The target is a toxin from Alphaproteobacteria, and the chain used here may be just one domain of it.

Target sequence: MARYTIRERAQADLIDIWRFTSRRWDLNQADSYYREIISALEAVAQEPSLGRPCDEIRHGYRRHNVGSHVVFYRLESGIPDVIRILHGRRDFRRHLPKS

Starting binder, an 85-residue miniprotein: ERIDYREVKREAEAGLRAVARQNGLDEEDLIELFLEVLRQGAKNPKAEARAFVREMAERSGMSSSRAQIVQSFLAYFLRRLRRAR

Co-folded model of the target and the binder:
């Protein structure tokens, strides 16, 4: 089974996304969207090159769109390390770690 | 941090049920364990969440990546409800 790691901040992003979706819409949509995001992470684990390089935002980062969010990750020894899951309207440079 | 214990509890149960469904875990078993930890004070939410999830992950065959996410939800809600008391 293909692997990925997920940083604590990205784990927090997921909780925030679930809470926001459940409050704005309903629990079924929150559940469905959470599942969609998890499936995207697993797809990236199966094919680490699935996300587009985005060196213009951060050197070595890749990005993969899912719903209204963008999964940012790097490859660590060929294994995706998920750094953040940010809403597509966010200023990515302000919200990604510098190193 | 603003308290609305009933709202926080409802949110916690909904979130834990969601992660249980996503991972093939029994929803009521997860809720009962969560409530038992709260009854005993939830003194170390991160450690208690890790212990729960390790046991469940082994029995369910859940990936370590998914297990980390379930741990995060558990620890988050344990911490919030401890503060709300």

The site on the target is mostly helical. It includes the nonpolar and aromatic residues L14, I15, W18, L27, Y34 and I38, the basic R19, R23 and R35, the acidic E8, D31 and E42, and the polar Q11, with Y4 and I6 in a loop. The binder meets it mainly with helices 1 and 4.

Nothing here is measured: the structures are computed, and each effect on binding is a judgement drawn from the modelled interface. Every variant is compared with the baseline, the best design up to that point, beginning with the starting binder.

## A14I

Binder A14, in helix 1, rests against target L27. With isoleucine here, predicted affinity falls. I14 reaches target W18 as well as L27, but binder E11 stops packing against target R19. The larger side chain may nudge the helix out of its preferred position.

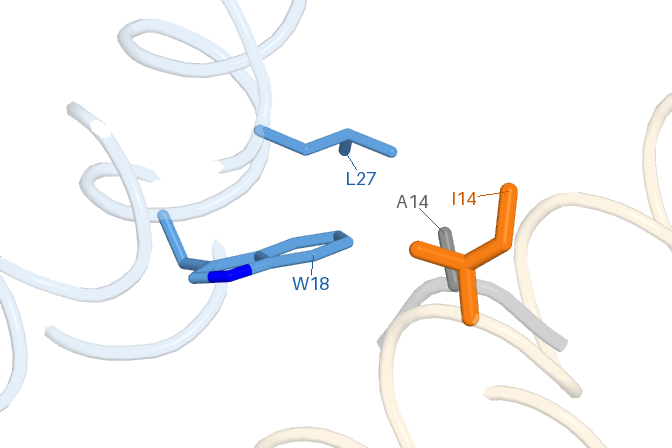
A14I beside target W18 and L27, with the old side chain gray, the new one orange and target residues blue. In every panel, a dashed line is a polar contact in that particular model; the text counts only contacts that most of the models share.

## Q22K

Binder Q22, in helix 1, hydrogen-bonds to target D31, including its backbone, and to R35, while packing against Y34 and R35. Lysine makes the modelled interaction much weaker, and no reliable pose emerges. Glutamine both donates and accepts hydrogen bonds, whereas lysine only donates and probably brings an unwelcome positive charge near R35.

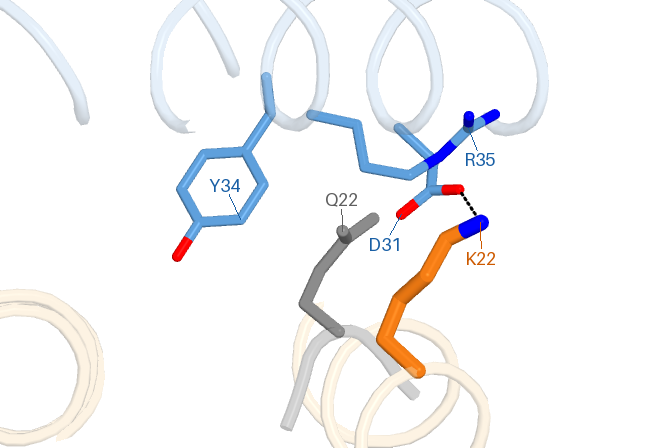
Q22K with target D31, Y34 and R35.

## S65D

In helix 4, binder S65 lies against target Y4 and hydrogen-bonds to its backbone. Predicted affinity falls sharply with aspartate, and the binder's placement becomes uncertain. A larger, charged group may be hard to fit so close to the loop.

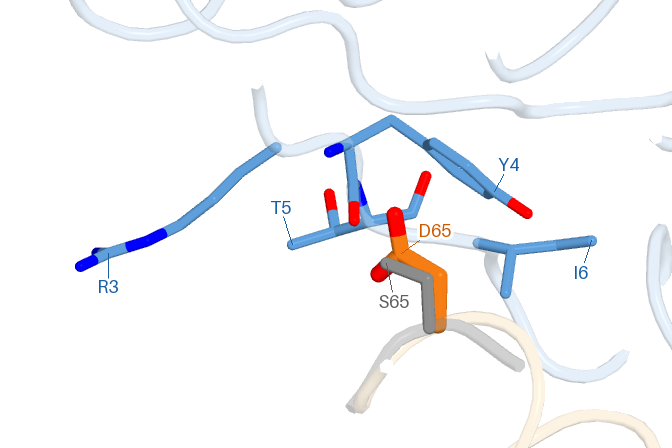
S65D laid onto the baseline pose, near target R3, Y4, T5 and I6.

## E11F

Binder E11, in helix 1, forms salt bridges with target R19 and R23 and packs against R19. With phenylalanine, the modelled interaction gets far weaker. The complex cannot be placed with confidence, most likely because these arginines lose their acidic partner.

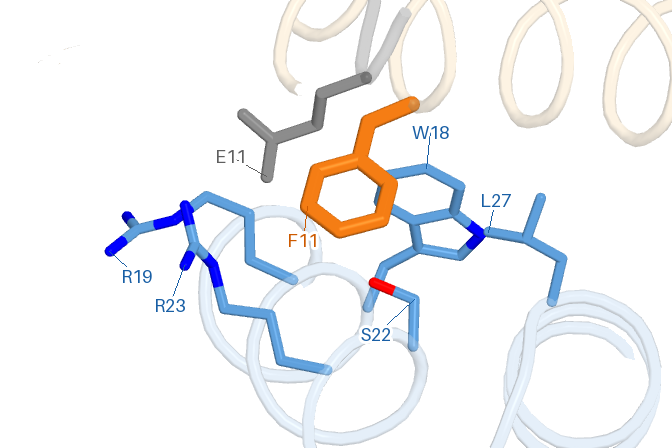
E11F among target W18, R19, S22, R23 and L27.

## F77H

Binder F77, in helix 4, only grazes target W18. Histidine brings a large fall in predicted affinity and leaves no dependable pose. So slight a contact does not explain this. The phenylalanine may support the binder's own packing, which a polar ring could disturb.

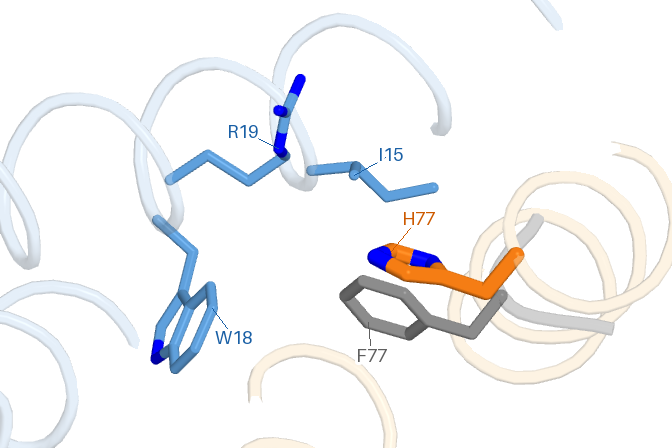
F77H laid onto the baseline pose, near target I15, W18 and R19.

## E11Y

Tyrosine now replaces binder E11, the partner of target R19 and R23. Predicted affinity falls steeply. Y11 packs against target W18, S22 and L27, but the salt bridges are gone, and the new packing apparently cannot make up for them.

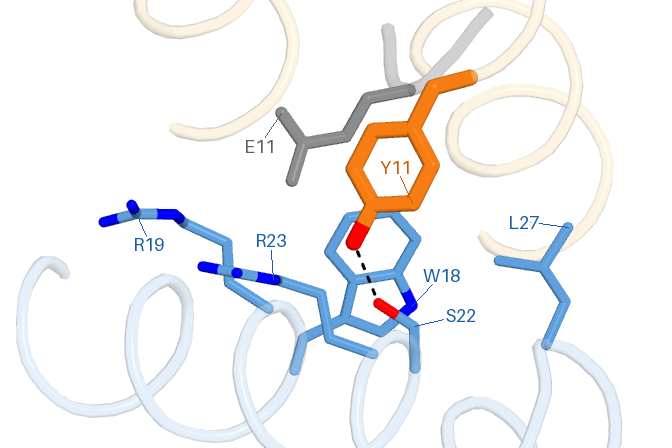
E11Y among target W18, R19, S22, R23 and L27.

## S65W

This mutation puts tryptophan in place of binder S65, which sits against target Y4 and its backbone. The modelled interaction gets much weaker, with no trustworthy pose. Like aspartate, tryptophan is larger than serine, which suggests that space beside the loop is limited.

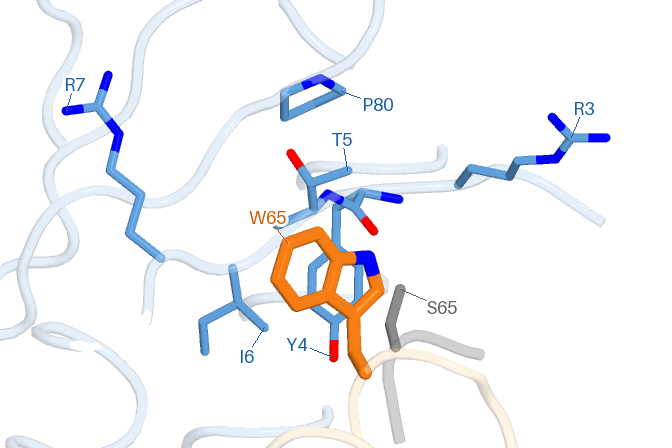
S65W laid onto the baseline pose, near target R3, Y4, T5, I6, R7 and P80.

## G15L

Binder G15, in helix 1, makes only marginal contact with target W18. Leucine lowers predicted affinity. L15 does pack against W18, but the binder adopts a different pose, so the added bulk may displace the helix instead of filling a gap.

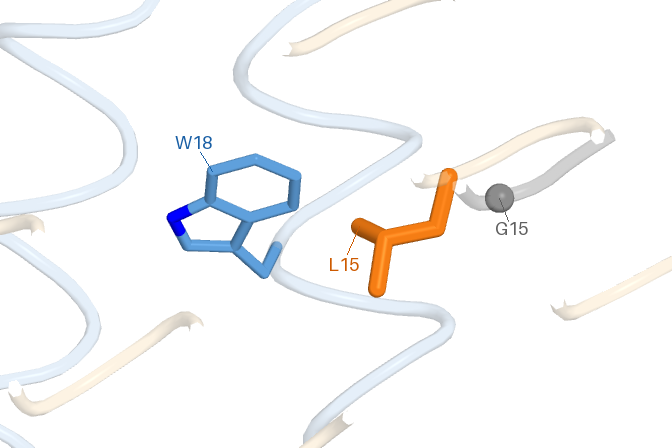
G15L beside target W18, with the old binder laid onto the new pose.

## Y76T

Binder Y76, in helix 4, packs against target I15 and R19 and hydrogen-bonds to R19. With threonine, predicted affinity falls a long way and the pose is unresolved. Threonine keeps a hydroxyl but probably lacks the reach and flat surface to cover these residues.

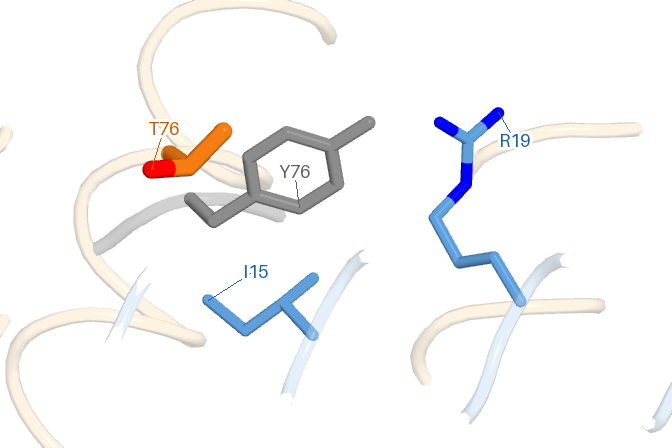
Y76T laid onto the baseline pose, near target I15 and R19.

## R80W

Binder R80, in helix 4, sits close to target R19, placing like charges together. Substituting tryptophan makes the modelled interaction far weaker. W80 packs against R19 and the like-charge pairing disappears, so the contacts do not account for the loss. An apparent repulsion is not necessarily worth removing.

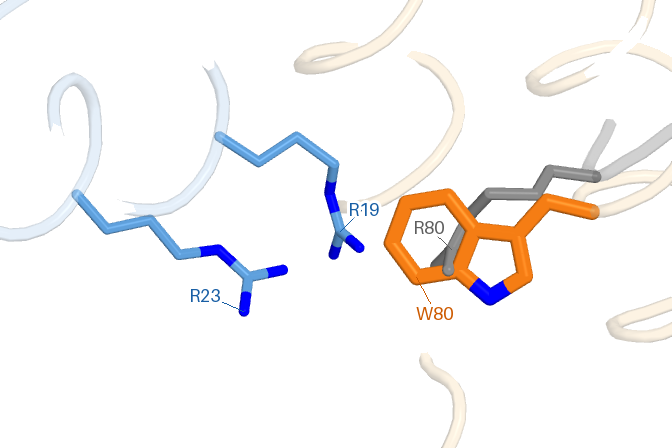
R80W with target R19 and R23.

## Q22H

Histidine replaces binder Q22, which hydrogen-bonds to target D31 and R35 and lies against Y34 and R35. Predicted affinity is essentially unchanged, and the baseline stays. H22 loses the bonds to D31 but keeps one to R35 and packs against Y34, R35 and I38, while binder Q68 gains contact with target I6. Unlike lysine, histidine can be neutral and accept a hydrogen bond, which may explain why it is tolerated.

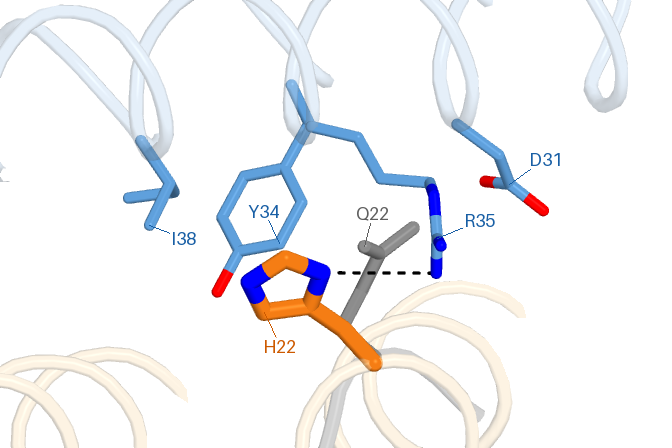
Q22H with target D31, Y34, R35 and I38.

## A14L

Binder A14, next to target L27, becomes leucine. The modelled interaction gets weaker. L14 still packs against L27 and gains no new partner. Together with the isoleucine variant, this suggests that alanine already fills the useful space.

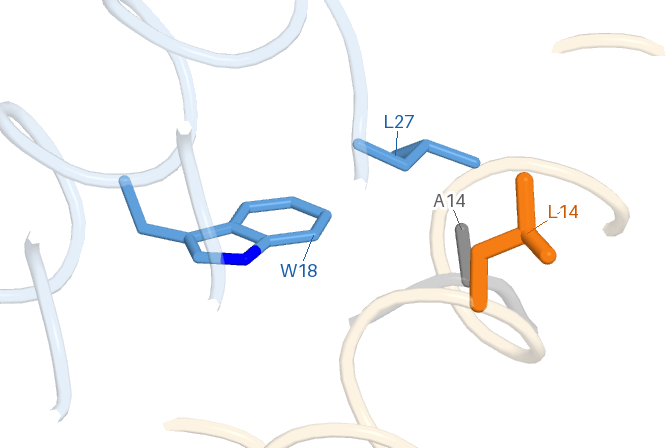
A14L beside target W18 and L27.

## E11P

Proline takes the place of binder E11 and its salt bridges to target R19 and R23. The fall in predicted affinity is large, and no convincing pose is found. Besides removing the charge, proline lacks a backbone amide hydrogen and may distort helix 1.

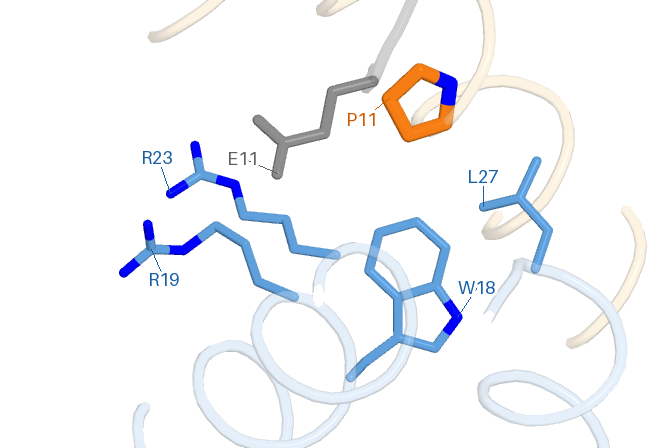
E11P with target W18, R19, R23 and L27.

## E11M

Here binder E11, paired with target R19 and R23, becomes the flexible, uncharged methionine. The modelled interaction weakens greatly. M11 and binder F77 pack against target W18, but binder A14 loses target L27, and binder R21 comes near the like-charged target R35. Every replacement tried for E11 removes the negative charge, the likeliest common cause.

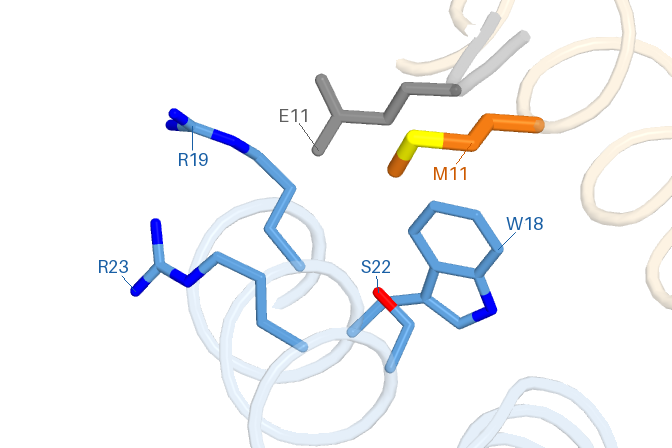
E11M with target W18, R19, S22 and R23.

## F73L

Binder F73, in helix 4, nestles against target I15, W18 and Y34. Leucine sends predicted affinity sharply down and leaves the pose in doubt. Although hydrophobic, it probably cannot match the way a phenyl ring fits this largely aromatic patch.

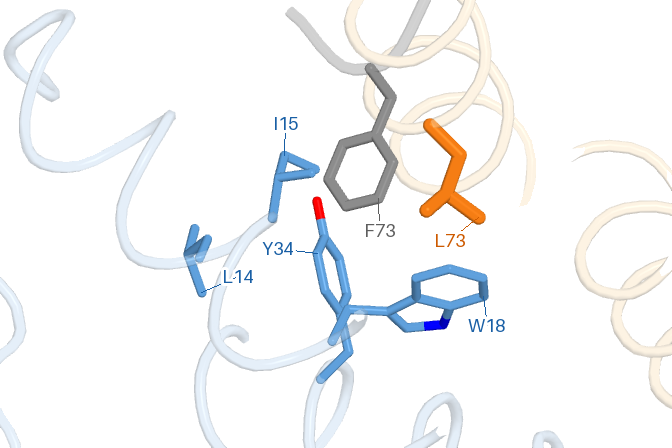
F73L among target L14, I15, W18 and Y34.

## S65A

This mutation removes the hydroxyl from binder S65, which touches target Y4 and hydrogen-bonds to its backbone. Predicted affinity rises, and the variant becomes the baseline. A65 keeps the packing against Y4 without the hydrogen bond. Given the aspartate and tryptophan results, small size seems to matter more than that bond, and alanine's preference for helices may also help.

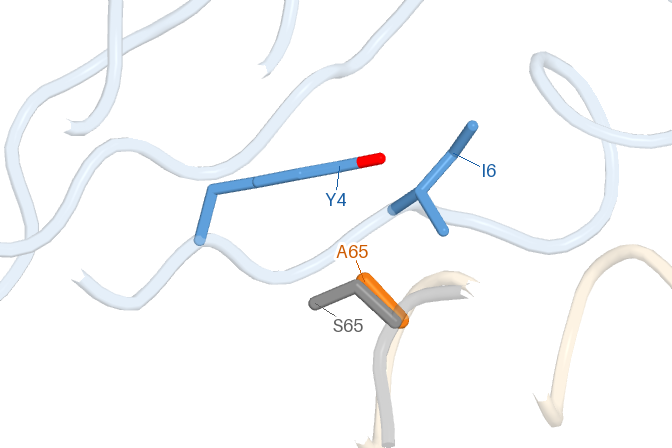
S65A beside target Y4 and I6.

## Y76R

On the S65A baseline, arginine replaces binder Y76, which covers target I15 and R19 and hydrogen-bonds to R19. The modelled interaction is much weaker, and the binder has no well-defined placement. Like threonine, arginine gives up the aromatic ring, the likely shared problem, and its charge may also repel R19.

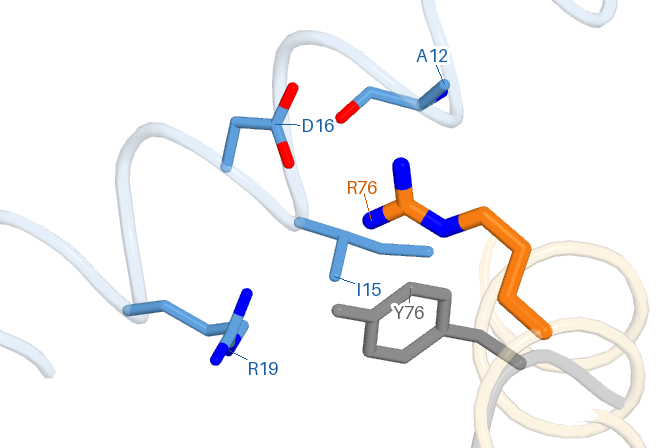
Y76R laid onto the baseline pose, near target A12, I15, D16 and R19.

## A18M

Binder A18, in helix 1, touches target D31 in the current baseline, having touched target W18 in the starting design. With methionine, predicted affinity rises substantially, and the new baseline carries both S65A and A18M. M18 packs against target W18, D31 and Y34 together. Its long, flexible side chain probably fills space beside the aromatic rings that alanine leaves empty.

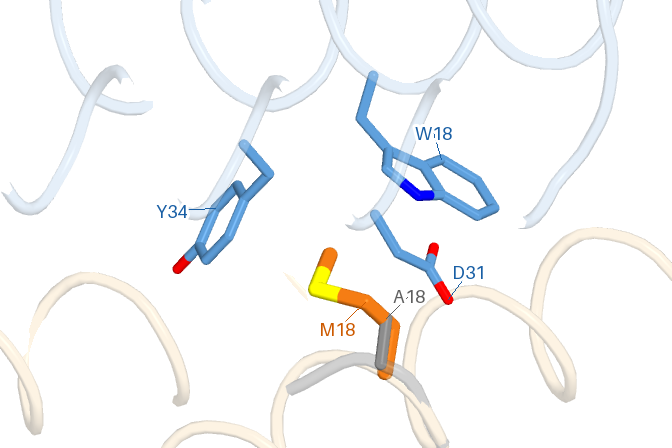
A18M with target W18, D31 and Y34.

## F73Y

This variant adds a hydroxyl to binder F73, whose ring contacts target I15, W18 and Y34. Predicted affinity falls heavily. The pose changes, and Y73 retains I15 and W18 but exchanges Y34 for R19. With leucine also disfavored, the patch seems to require the shape and nonpolar tip of phenylalanine.

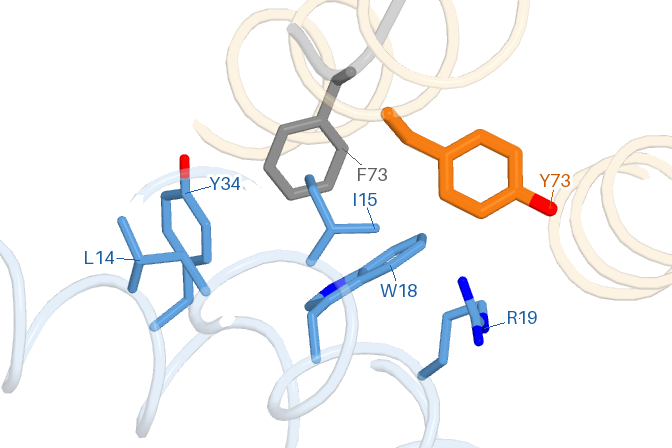
F73Y among target L14, I15, W18, R19 and Y34.

## The resulting design

The best design carries S65A and A18M. Its predicted affinity is far above that of the starting binder, and its interface is modelled with confidence.

Final sequence: ERIDYREVKREAEAGLRMVARQNGLDEEDLIELFLEVLRQGAKNPKAEARAFVREMAERSGMSSARAQIVQSFLAYFLRRLRRAR

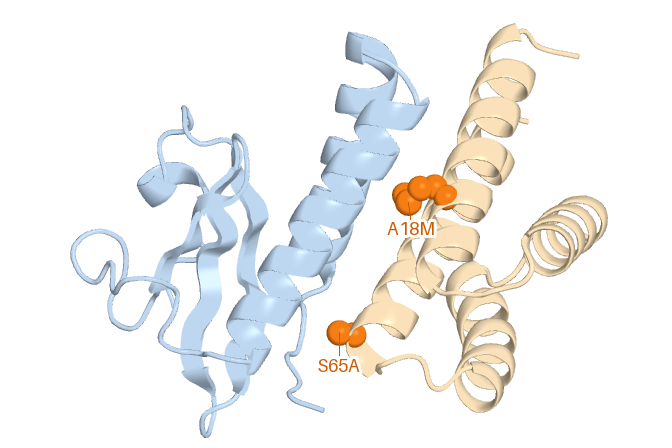
The final complex, with the target pale blue, the binder pale orange and the side chains that differ from the start as orange spheres.

## What the target wants

The predictions favor close nonpolar packing around target I15, W18 and Y34, supplied by methionine at binder position 18 and phenylalanine at 73. They also favor tyrosine at 76 against target I15 and R19, and a negative charge at 11 to pair with target R19 and R23. Binder position 22 suits a neutral polar residue, glutamine or histidine, beside target R35. Small side chains do best at binder positions 14, 15 and 65, as alanine, glycine and alanine respectively. Binder F77 and R80 are worth keeping, though their contacts do not show why.

The final model also has binder I69 against target I6, L14 and Y34, and binder Q68 and S72 hydrogen-bonded to target Q11. Binder R21, K46 and R66 form salt bridges with target D31, E8 and E42, respectively. None of these positions is varied, so their importance is untested.

The predictions argue against trading the charge at binder position 11 for packing, placing a positive charge at 22 or 76, altering the ring at 73, and enlarging 14, 15 or 65. Among the mutations tried, extra bulk is favored only at binder position 18, where it reaches both target W18 and Y34.